Interviewer: The starting design is a nanobody against dihydrofolate reductase.

The target sequence is: MIQCVFAIGDTKMSDENWAFGFKGGLPWGRPIKKDMENFKMRTMGDVDLAAVVMGRNTFESLPKALEGRVNVVVSTDTSKPAPKAKNGDQPDVYTAITNDGGLKELLEVIEKLQGLVSVIGGPSLIEKAVDFADRIVLTYVQRAGINDPFEYDVGISKEMIQELYFDFATKEEHNYFLDDYLISEQILERKKA

The nanobody sequence is: QVQLVESGGGLVQPGGSLRLSCAASGRGFDELIINWVRQPPGKGLEWVSGISKNGKKKTYADSVEGRFTIIRDNDKKMVYLQMTSLKTEDTAVYYCAKGGFPPFPSGFEYEGQGTQVTVSS

Here is the predicted structure of the unmutated complex.
Amino acid sequence: MIQCVFAIGDTKMSDENWAFGFKGGLPWGRPIKKDMENFKMRTMGDVDLAAVVMGRNTFESLPKALEGRVNVVVSTDTSKPAPKAKNGDQPDVYTAITNDGGLKELLEVIEKLQGLVSVIGGPSLIEKAVDFADRIVLTYVQRAGINDPFEYDVGISKEMIQELYFDFATKEEHNYFLDDYLISEQILERKKA
Amino acid sequence: QVQLVESGGGLVQPGGSLRLSCAASGRGFDELIINWVRQPPGKGLEWVSGISKNGKKKTYADSVEGRFTIIRDNDKKMVYLQMTSLKTEDTAVYYCAKGGFPPFPSGFEYEGQGTQVTVSS
């Protein structure tokens, strides 16, 4: 199983992007407990040791390496040292990917070895990986009770998100009202040809 | 910039058919993903169907799949929703919309009055 697992925040209707990151962290600031529980469950799955794949900036934004999963960081330039999480943790794997063919091959190898691989960020890596994914786990976060969109300095294309729904069908939708947020987790599966 | 105007609604018996039209005016229609959304009486907005810019990819809510067909004609600046095997649950005001994403209606942008579909025996 190759999947993408990520969360997006509400933005103004006039914005071309959903919110993905802000000041090296989440657009909503502090982690939302239910979102983090869902993320852990979806990225661990039912396999012995699942993998997560991410870019350098995403790994550097983590408070610590993601426990119980193989942390794989991909970069276009591995001449620099491996990135560190905020607590100083290093990834389990640090490798170069220079084209989409190399990403596909890496994901297929990891899937064969681990059974489950999740691409979790950033936006440019997700945009490439959706072409190879069997499943998308997409979480949408908005503030409840007020039209109050998130600030962001890292965005993900609204058009790209809309286009997912031509190739993927919604199989599950889970809605939560928690900590003054409305949270929608959707499980999208690739349509048969 | 693009204005979307809905038409073709009406009163129909269960099992009947209707074709809704969405007429676009202004620039950039062929650069837009277009969706149909609906608001049933006393309920919130729900997504119905979407069509890609070139009309080659189409997607439907589970409740309408196999009964509704979305069609696009960029030369005429039109989107259609061909509805068949109509049920009382299909009673709603139907809107032609841009933006947003399917299953989550809060991002859809529509300015028209919509077109009323009433399915009643």
């Amino acid at each position: 199983m190759i999947q993408c697992v990520f969360a997006i925040g509400d933005t103004k209707m006039s914005d071309e992007n959903w919110a993905f990151g802000f000041k090296g962290g989440l657009p909503w600031g502090r982690p939302i407990k239910k979102d983090m529980e869902n993320f852990k469950m979806r990225t661990m799955g039912d396999v012995d040791l699942a993998a997560v794949v991410m870019g350098r900036n995403t790994f550097e934004s983590l408070p610590k390496a993601l426990e119980g999963r193989v942390n794989v960081v991909v970069s276009t330039d591995t001449s620099k040292p491996a990135p560190k999480a905020k607590n100083g943790d290093q990834p389990d794997v640090y490798t170069a990917i220079t084209n989409d063919g190399g990403l596909k091959e890496l994901l297929e190898v990891i899937e064969k070895l681990q059974g489950l691989v999740s691409v979790i960020g950033g936006p440019s890596l997700i945009e490439k990986a959706v072409d190879f994914a069997d499943r998308i786990v997409l979480t949408y976060v908005q503030r409840a009770g007020i039209n109050d969109p998130f600030e962001y300095d890292v965005g993900i294309s609204k058009e790209m998100i809309q286009e997912l729904y031509f190739d993927f069908a919604t199989k599950e939708e889970h809605n939560y009202f928690l900590d003054d947020y409305l949270i929608s987790e959707q499980i999208l599966e690739r349509k048969k040809a | 910039q693009v204005q979307l105007v809905e038409s073709g609604g009406g009163l129909v018996q269960p099992g009947g058919s209707l074709r809704l039209s969405c007429a676009a005016s202004g620039r950039g229609f062929d650069e837009l993903i277009i969706n149909w959304v609906r608001q049933p009486p006393g309920k919130g907005l729900e997504w119905v169907s979407g069509i890609s810019k070139n009309g080659k990819k189409k997607t439907y809510a589970d409740s309408v799949e196999g009964r509704f067909t979305i069609i696009r004609d960029n030369d005429k600046k039109m989107v259609y929703l061909q509805m068949t095997s109509l049920k009382t649950e299909d009673t709603a005001v139907y809107y032609c919309a841009k933006g947003g994403f399917p299953p989550f209606p809060s991002g859809f942008e529509y300015e028209g009055q919509g077109t009323q579909v009433t399915v009643s025996s």

How does it sit?

Designer: Binder I33, S52 and K57 gather around target F166, while K53 and K57 form salt bridges with target E159 and D167. Binder F101 lies among target W18, Y140, I161, Q162 and Y165. Numbering is sequential along each chain, without an antibody scheme. All structures and binding outcomes here are computational estimates, and none has been measured.

Interviewer: Each step is compared with the baseline, the best design so far. What does K57→V/F104→Y/S106→M do?

Designer: It is expected to reduce affinity greatly. In the baseline, K57 pairs with target D167, and F104 touches target Y140 and S184. The variant cannot be placed reliably, so its contacts are unknown.

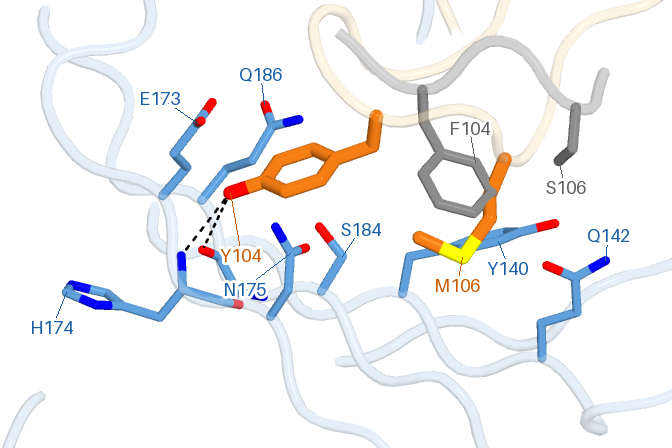
F104→Y and S106→M near target Y140, Q142 and S184, with old side chains gray, new ones orange and target residues blue. The close-ups each come from a single predicted structure, whose polar contacts are dashed; a bond that most other predictions lack is treated as absent in the text.

Interviewer: And I33→L/K57→A/P102→G?

Designer: The predicted effect is strongly negative, again without a dependable pose. Alanine cannot form the salt bridge, and glycine may loosen the loop beside target Y165, but neither substitution is isolated.

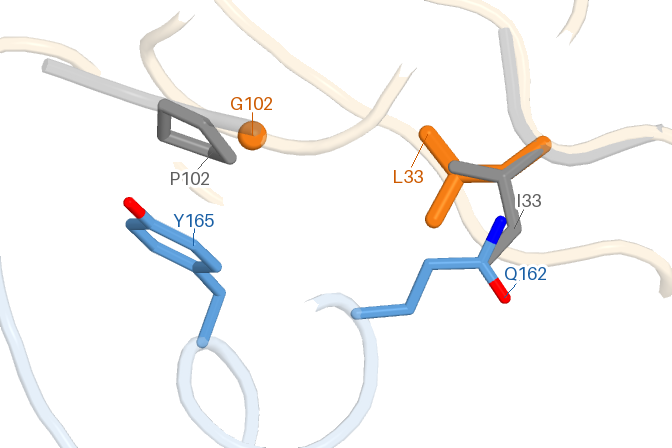
I33→L and P102→G near target Q162 and Y165, with the old binder laid onto the new pose.

Interviewer: What about K58→T/F101→M/F104→H?

Designer: It outperforms in silico and becomes the baseline. M101 keeps target Y140, I161 and Y165, trading W18 and Q162 for I8. A flexible side chain may fit this hydrophobic patch better than a rigid ring, though the substitutions share the credit. H104 stays against target Y140, position 58 remains peripheral, and binder S106 gains a hydrogen bond to target Q142.

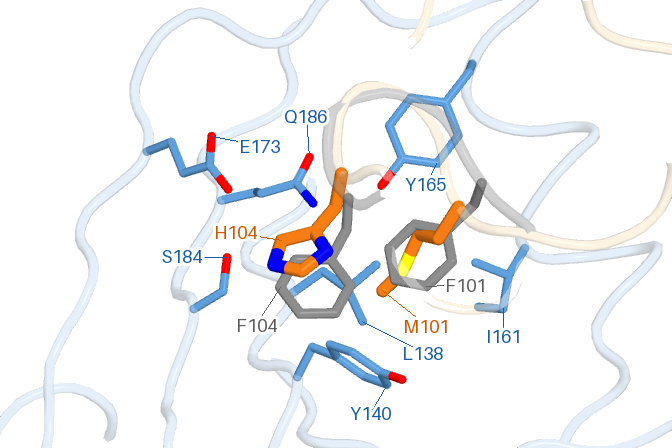
F101→M and F104→H near target Y140, I161, Y165 and S184.

Interviewer: How does G99→A/P102→Y/S106→W fare?

Designer: It underperforms in silico. A99 loses the backbone hydrogen bond to target Q162, and W106 loses serine's bond to target Q142. Y102 only keeps proline's contacts with target Y165, so the extra bulk seems to offer little.

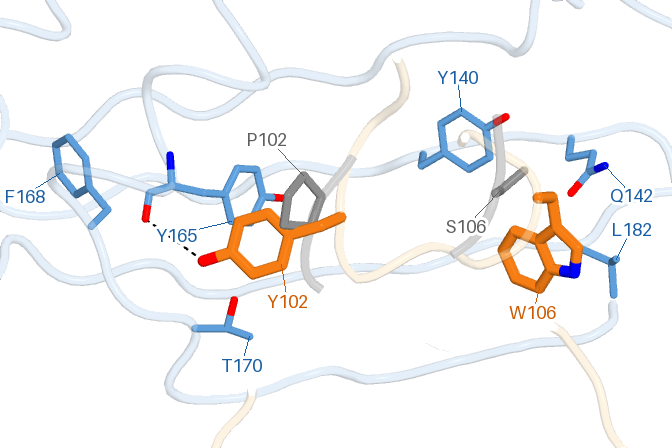
P102→Y and S106→W near target Y140, Q142 and Y165.

Interviewer: And I51→Y/M101→V?

Designer: That is expected to reduce affinity. V101 touches target W18 but loses I8 and I161, suggesting that valine is too short to span the patch. Position 51 only grazes target F166 either way.

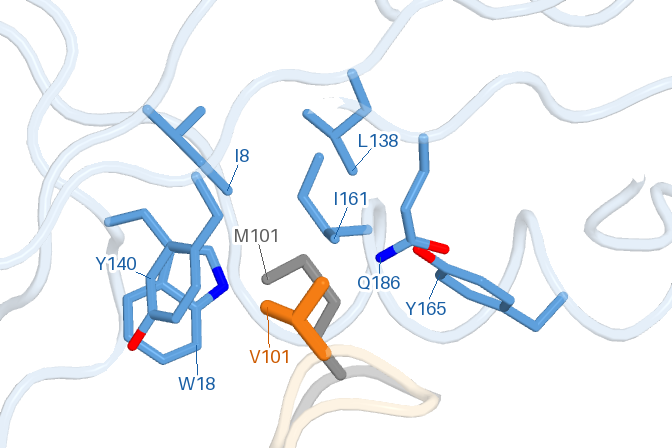
M101→V among target I8, W18, Y140, I161 and Y165.

Interviewer: What happens with G50→H/P103→K?

Designer: The predicted effect is positive, and both carry forward. Where glycine offered almost nothing, H50 rests against target F166 and hydrogen-bonds to Q162, which also gains a bond from binder N35. K103 keeps target Y165 but loses T170. The contacts suggest histidine as the contributor, without isolating it.

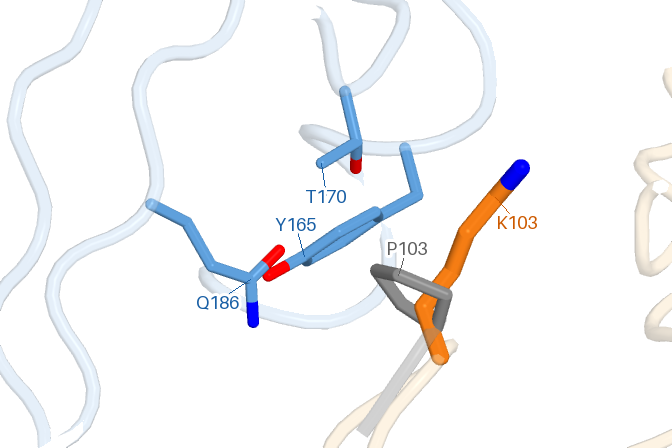
P103→K near target Y165, T170 and Q186.

Interviewer: What of I33→P/K57→R/H104→F?

Designer: It underperforms badly in silico, with no trustworthy placement. Baseline I33 contacts target Q162, E163 and F166, and proline might distort the backbone there. R57 keeps its charge and F104 a ring, but either could also contribute.

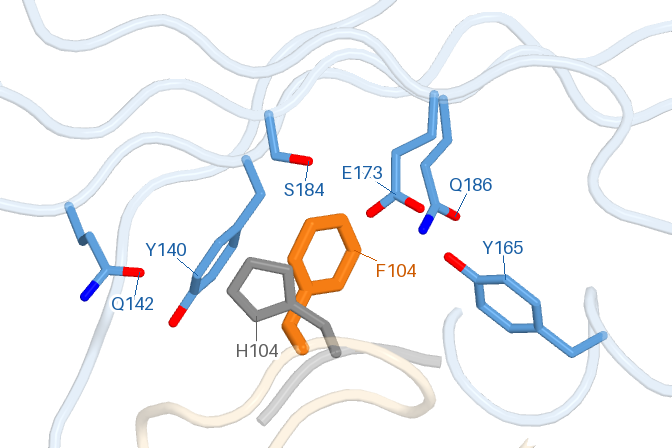
H104→F near target Y140, E173 and S184.

Interviewer: And I33→V/H50→G/M101→F?

Designer: The predicted effect is negative. V33 loses target E163, G50 gives up histidine's hold on target Q162 and F166, and F101 loses target L138, which methionine reaches in this baseline. Binder N35 also loses its bond to target Q162.

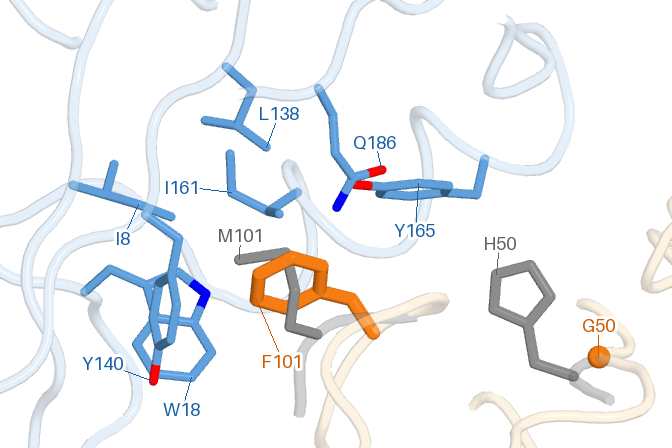
M101→F and H50→G, with target W18, L138, Y140 and Y165.

Interviewer: How about L32→K/K103→P/G107→L?

Designer: This step is expected to enhance affinity and sets the new baseline. K32 reaches the acidic target E159, where leucine had no steady partner. P103 keeps target Y165 and adds Q186. L107 lies against target W18 and Y140, plausibly covering aromatic surface that glycine left open. The gain comes despite lost interactions, including H50's bond to target Q162 and K53's salt bridge to target E159.

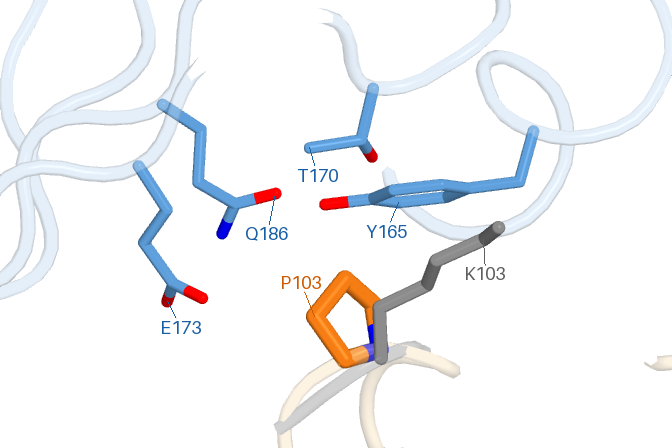
K103→P near target Y165 and Q186.

Interviewer: What does K57→H/P103→E do?

Designer: Its predicted effect is strongly negative. H57 still touches target F166 but loses the salt bridge to D167. E103 leaves target Y165 and hydrogen-bonds to T170, with its charge close to target E173. Both substitutions probably suit this acidic surface poorly.

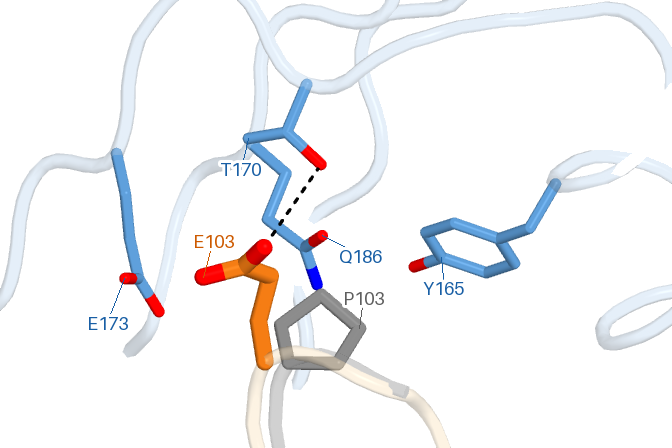
P103→E near target Y165, T170 and E173.

Interviewer: And K32→Y/M101→F/S106→R?

Designer: It underperforms by a wide margin in silico. Y32 loses target E159, and R106 finds no steady partner. F101 keeps methionine's contacts and adds target L138, so lost packing there is no explanation. The disappearance of hydrogen bonds from binder I33, N35 and H104 may matter more.

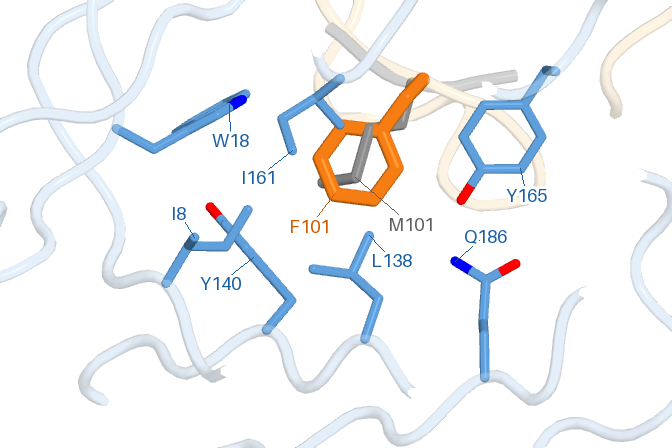
M101→F among target I8, W18, L138, Y140 and Y165.

Interviewer: What about K32→R/I51→D/G100→F?

Designer: That is expected to reduce affinity sharply, and the pose becomes uncertain. G100 sits close to target W18, K158 and Q162, where a ring may not fit, while D51 could unsettle the nanobody's fold. Both ideas are conjecture.

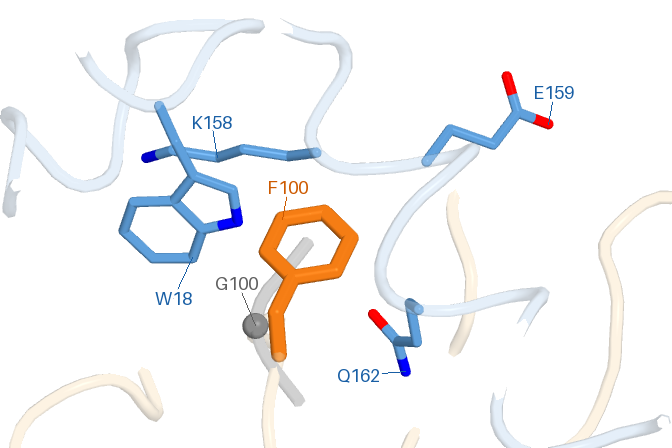
G100→F near target W18, K158 and Q162.

Interviewer: How does N35→T/G99→Y/H104→Q compare?

Designer: It underperforms severely in silico, giving no credible arrangement. All three original residues make hydrogen bonds in the baseline: N35 and the G99 backbone to target Q162, and H104 to target E173 and S184. Disturbing them together is a plausible cause.

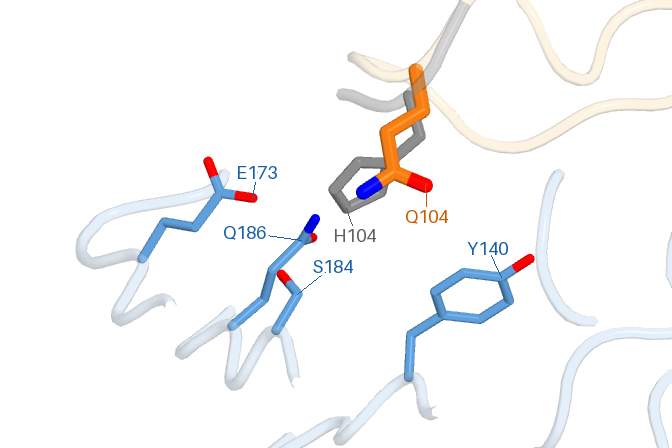
H104→Q near target Y140, E173 and S184.

Interviewer: And G100→K/H104→A/F108→Y?

Designer: The predicted effect is large and negative, with no reliable contacts to inspect. Alanine cannot make histidine's side-chain bonds, and K100 might be repelled by target K158. Baseline F108 only brushes the target.

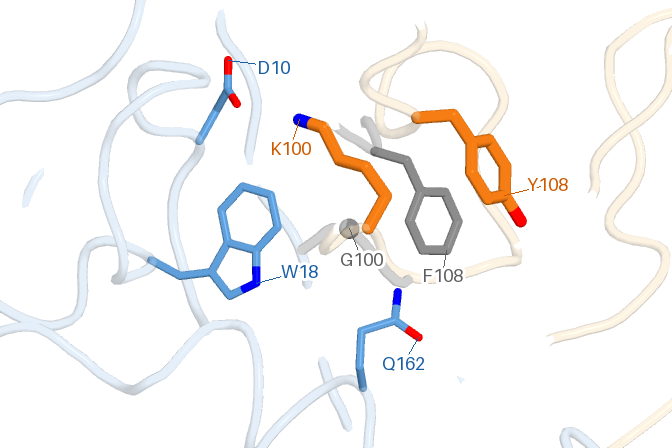
G100→K and F108→Y near target D10, W18 and Q162.

Interviewer: What comes of H50→P/H104→E?

Designer: It is expected to reduce affinity greatly. P50 keeps target F166 but loses Y165. E104 loses the bonds to target E173 and S184, perhaps because the two glutamates repel each other.

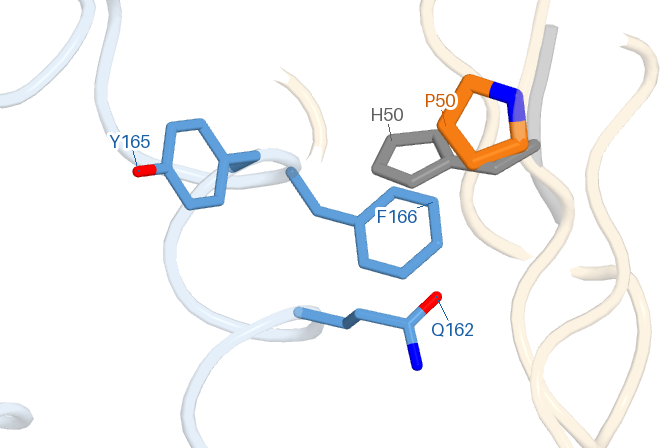
H50→P near target Q162, Y165 and F166.

Interviewer: And I33→Y/G100→D/L107→H?

Designer: It underperforms heavily in silico. Y33 gains a hydrogen bond to target E163, D100 a salt bridge to target K158, and H107 a hydrogen bond to target Y140. However, the pose shifts, and binder K32, N35 and H50 lose target E159, Q162 and Y165, respectively. The contacts alone don't explain so large a drop.

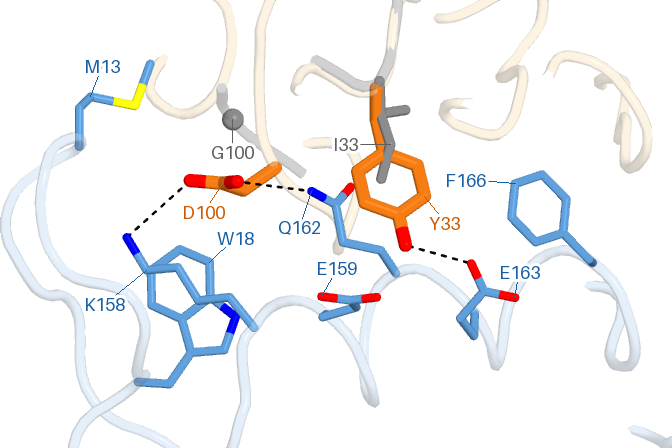
I33→Y and G100→D near target K158, Q162 and E163, with the old binder laid onto the new pose.

Interviewer: Which design ranks best overall?

Designer: The one carrying L32→K/G50→H/K58→T/F101→M/F104→H/G107→L, which far outperforms the start in silico and has a confidently predicted interface.

Its sequence is: QVQLVESGGGLVQPGGSLRLSCAASGRGFDEKIINWVRQPPGKGLEWVSHISKNGKKTTYADSVEGRFTIIRDNDKKMVYLQMTSLKTEDTAVYYCAKGGMPPHPSLFEYEGQGTQVTVSS

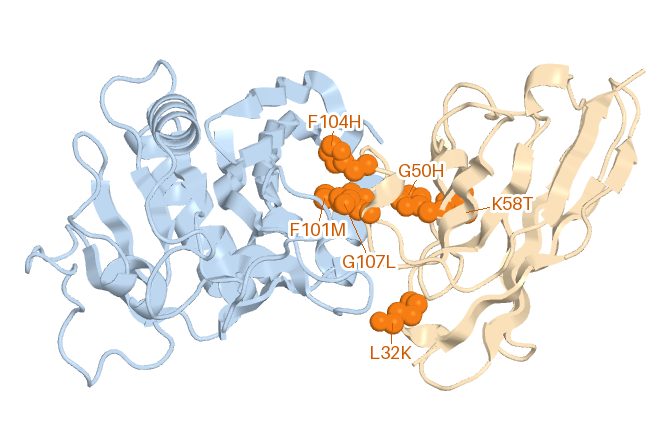
The whole final complex, with the target pale blue, the binder pale orange and side chains that differ from the start as orange spheres.

Interviewer: So what does this target want from a binder?

Designer: The predictions favor nonpolar cover for target W18, Y140 and Y165: a flexible methionine at binder 101, leucine at 107, and prolines at 102 and 103. Along the target helix, they favor binder I33 and H50 against F166, with binder N35 and the G99 backbone bonding to Q162. The target's acidic residues are met by binder K32 at E159, K57 at D167 and H104 at E173.

They disfavor acidic residues at binder 103 or 104, and every variant replacing K57, I33, G99 or G100 ranks lower. Because substitutions come in groups, these preferences are inferences. The predictions also favor preserving the pose over adding polar contacts that come with a shift.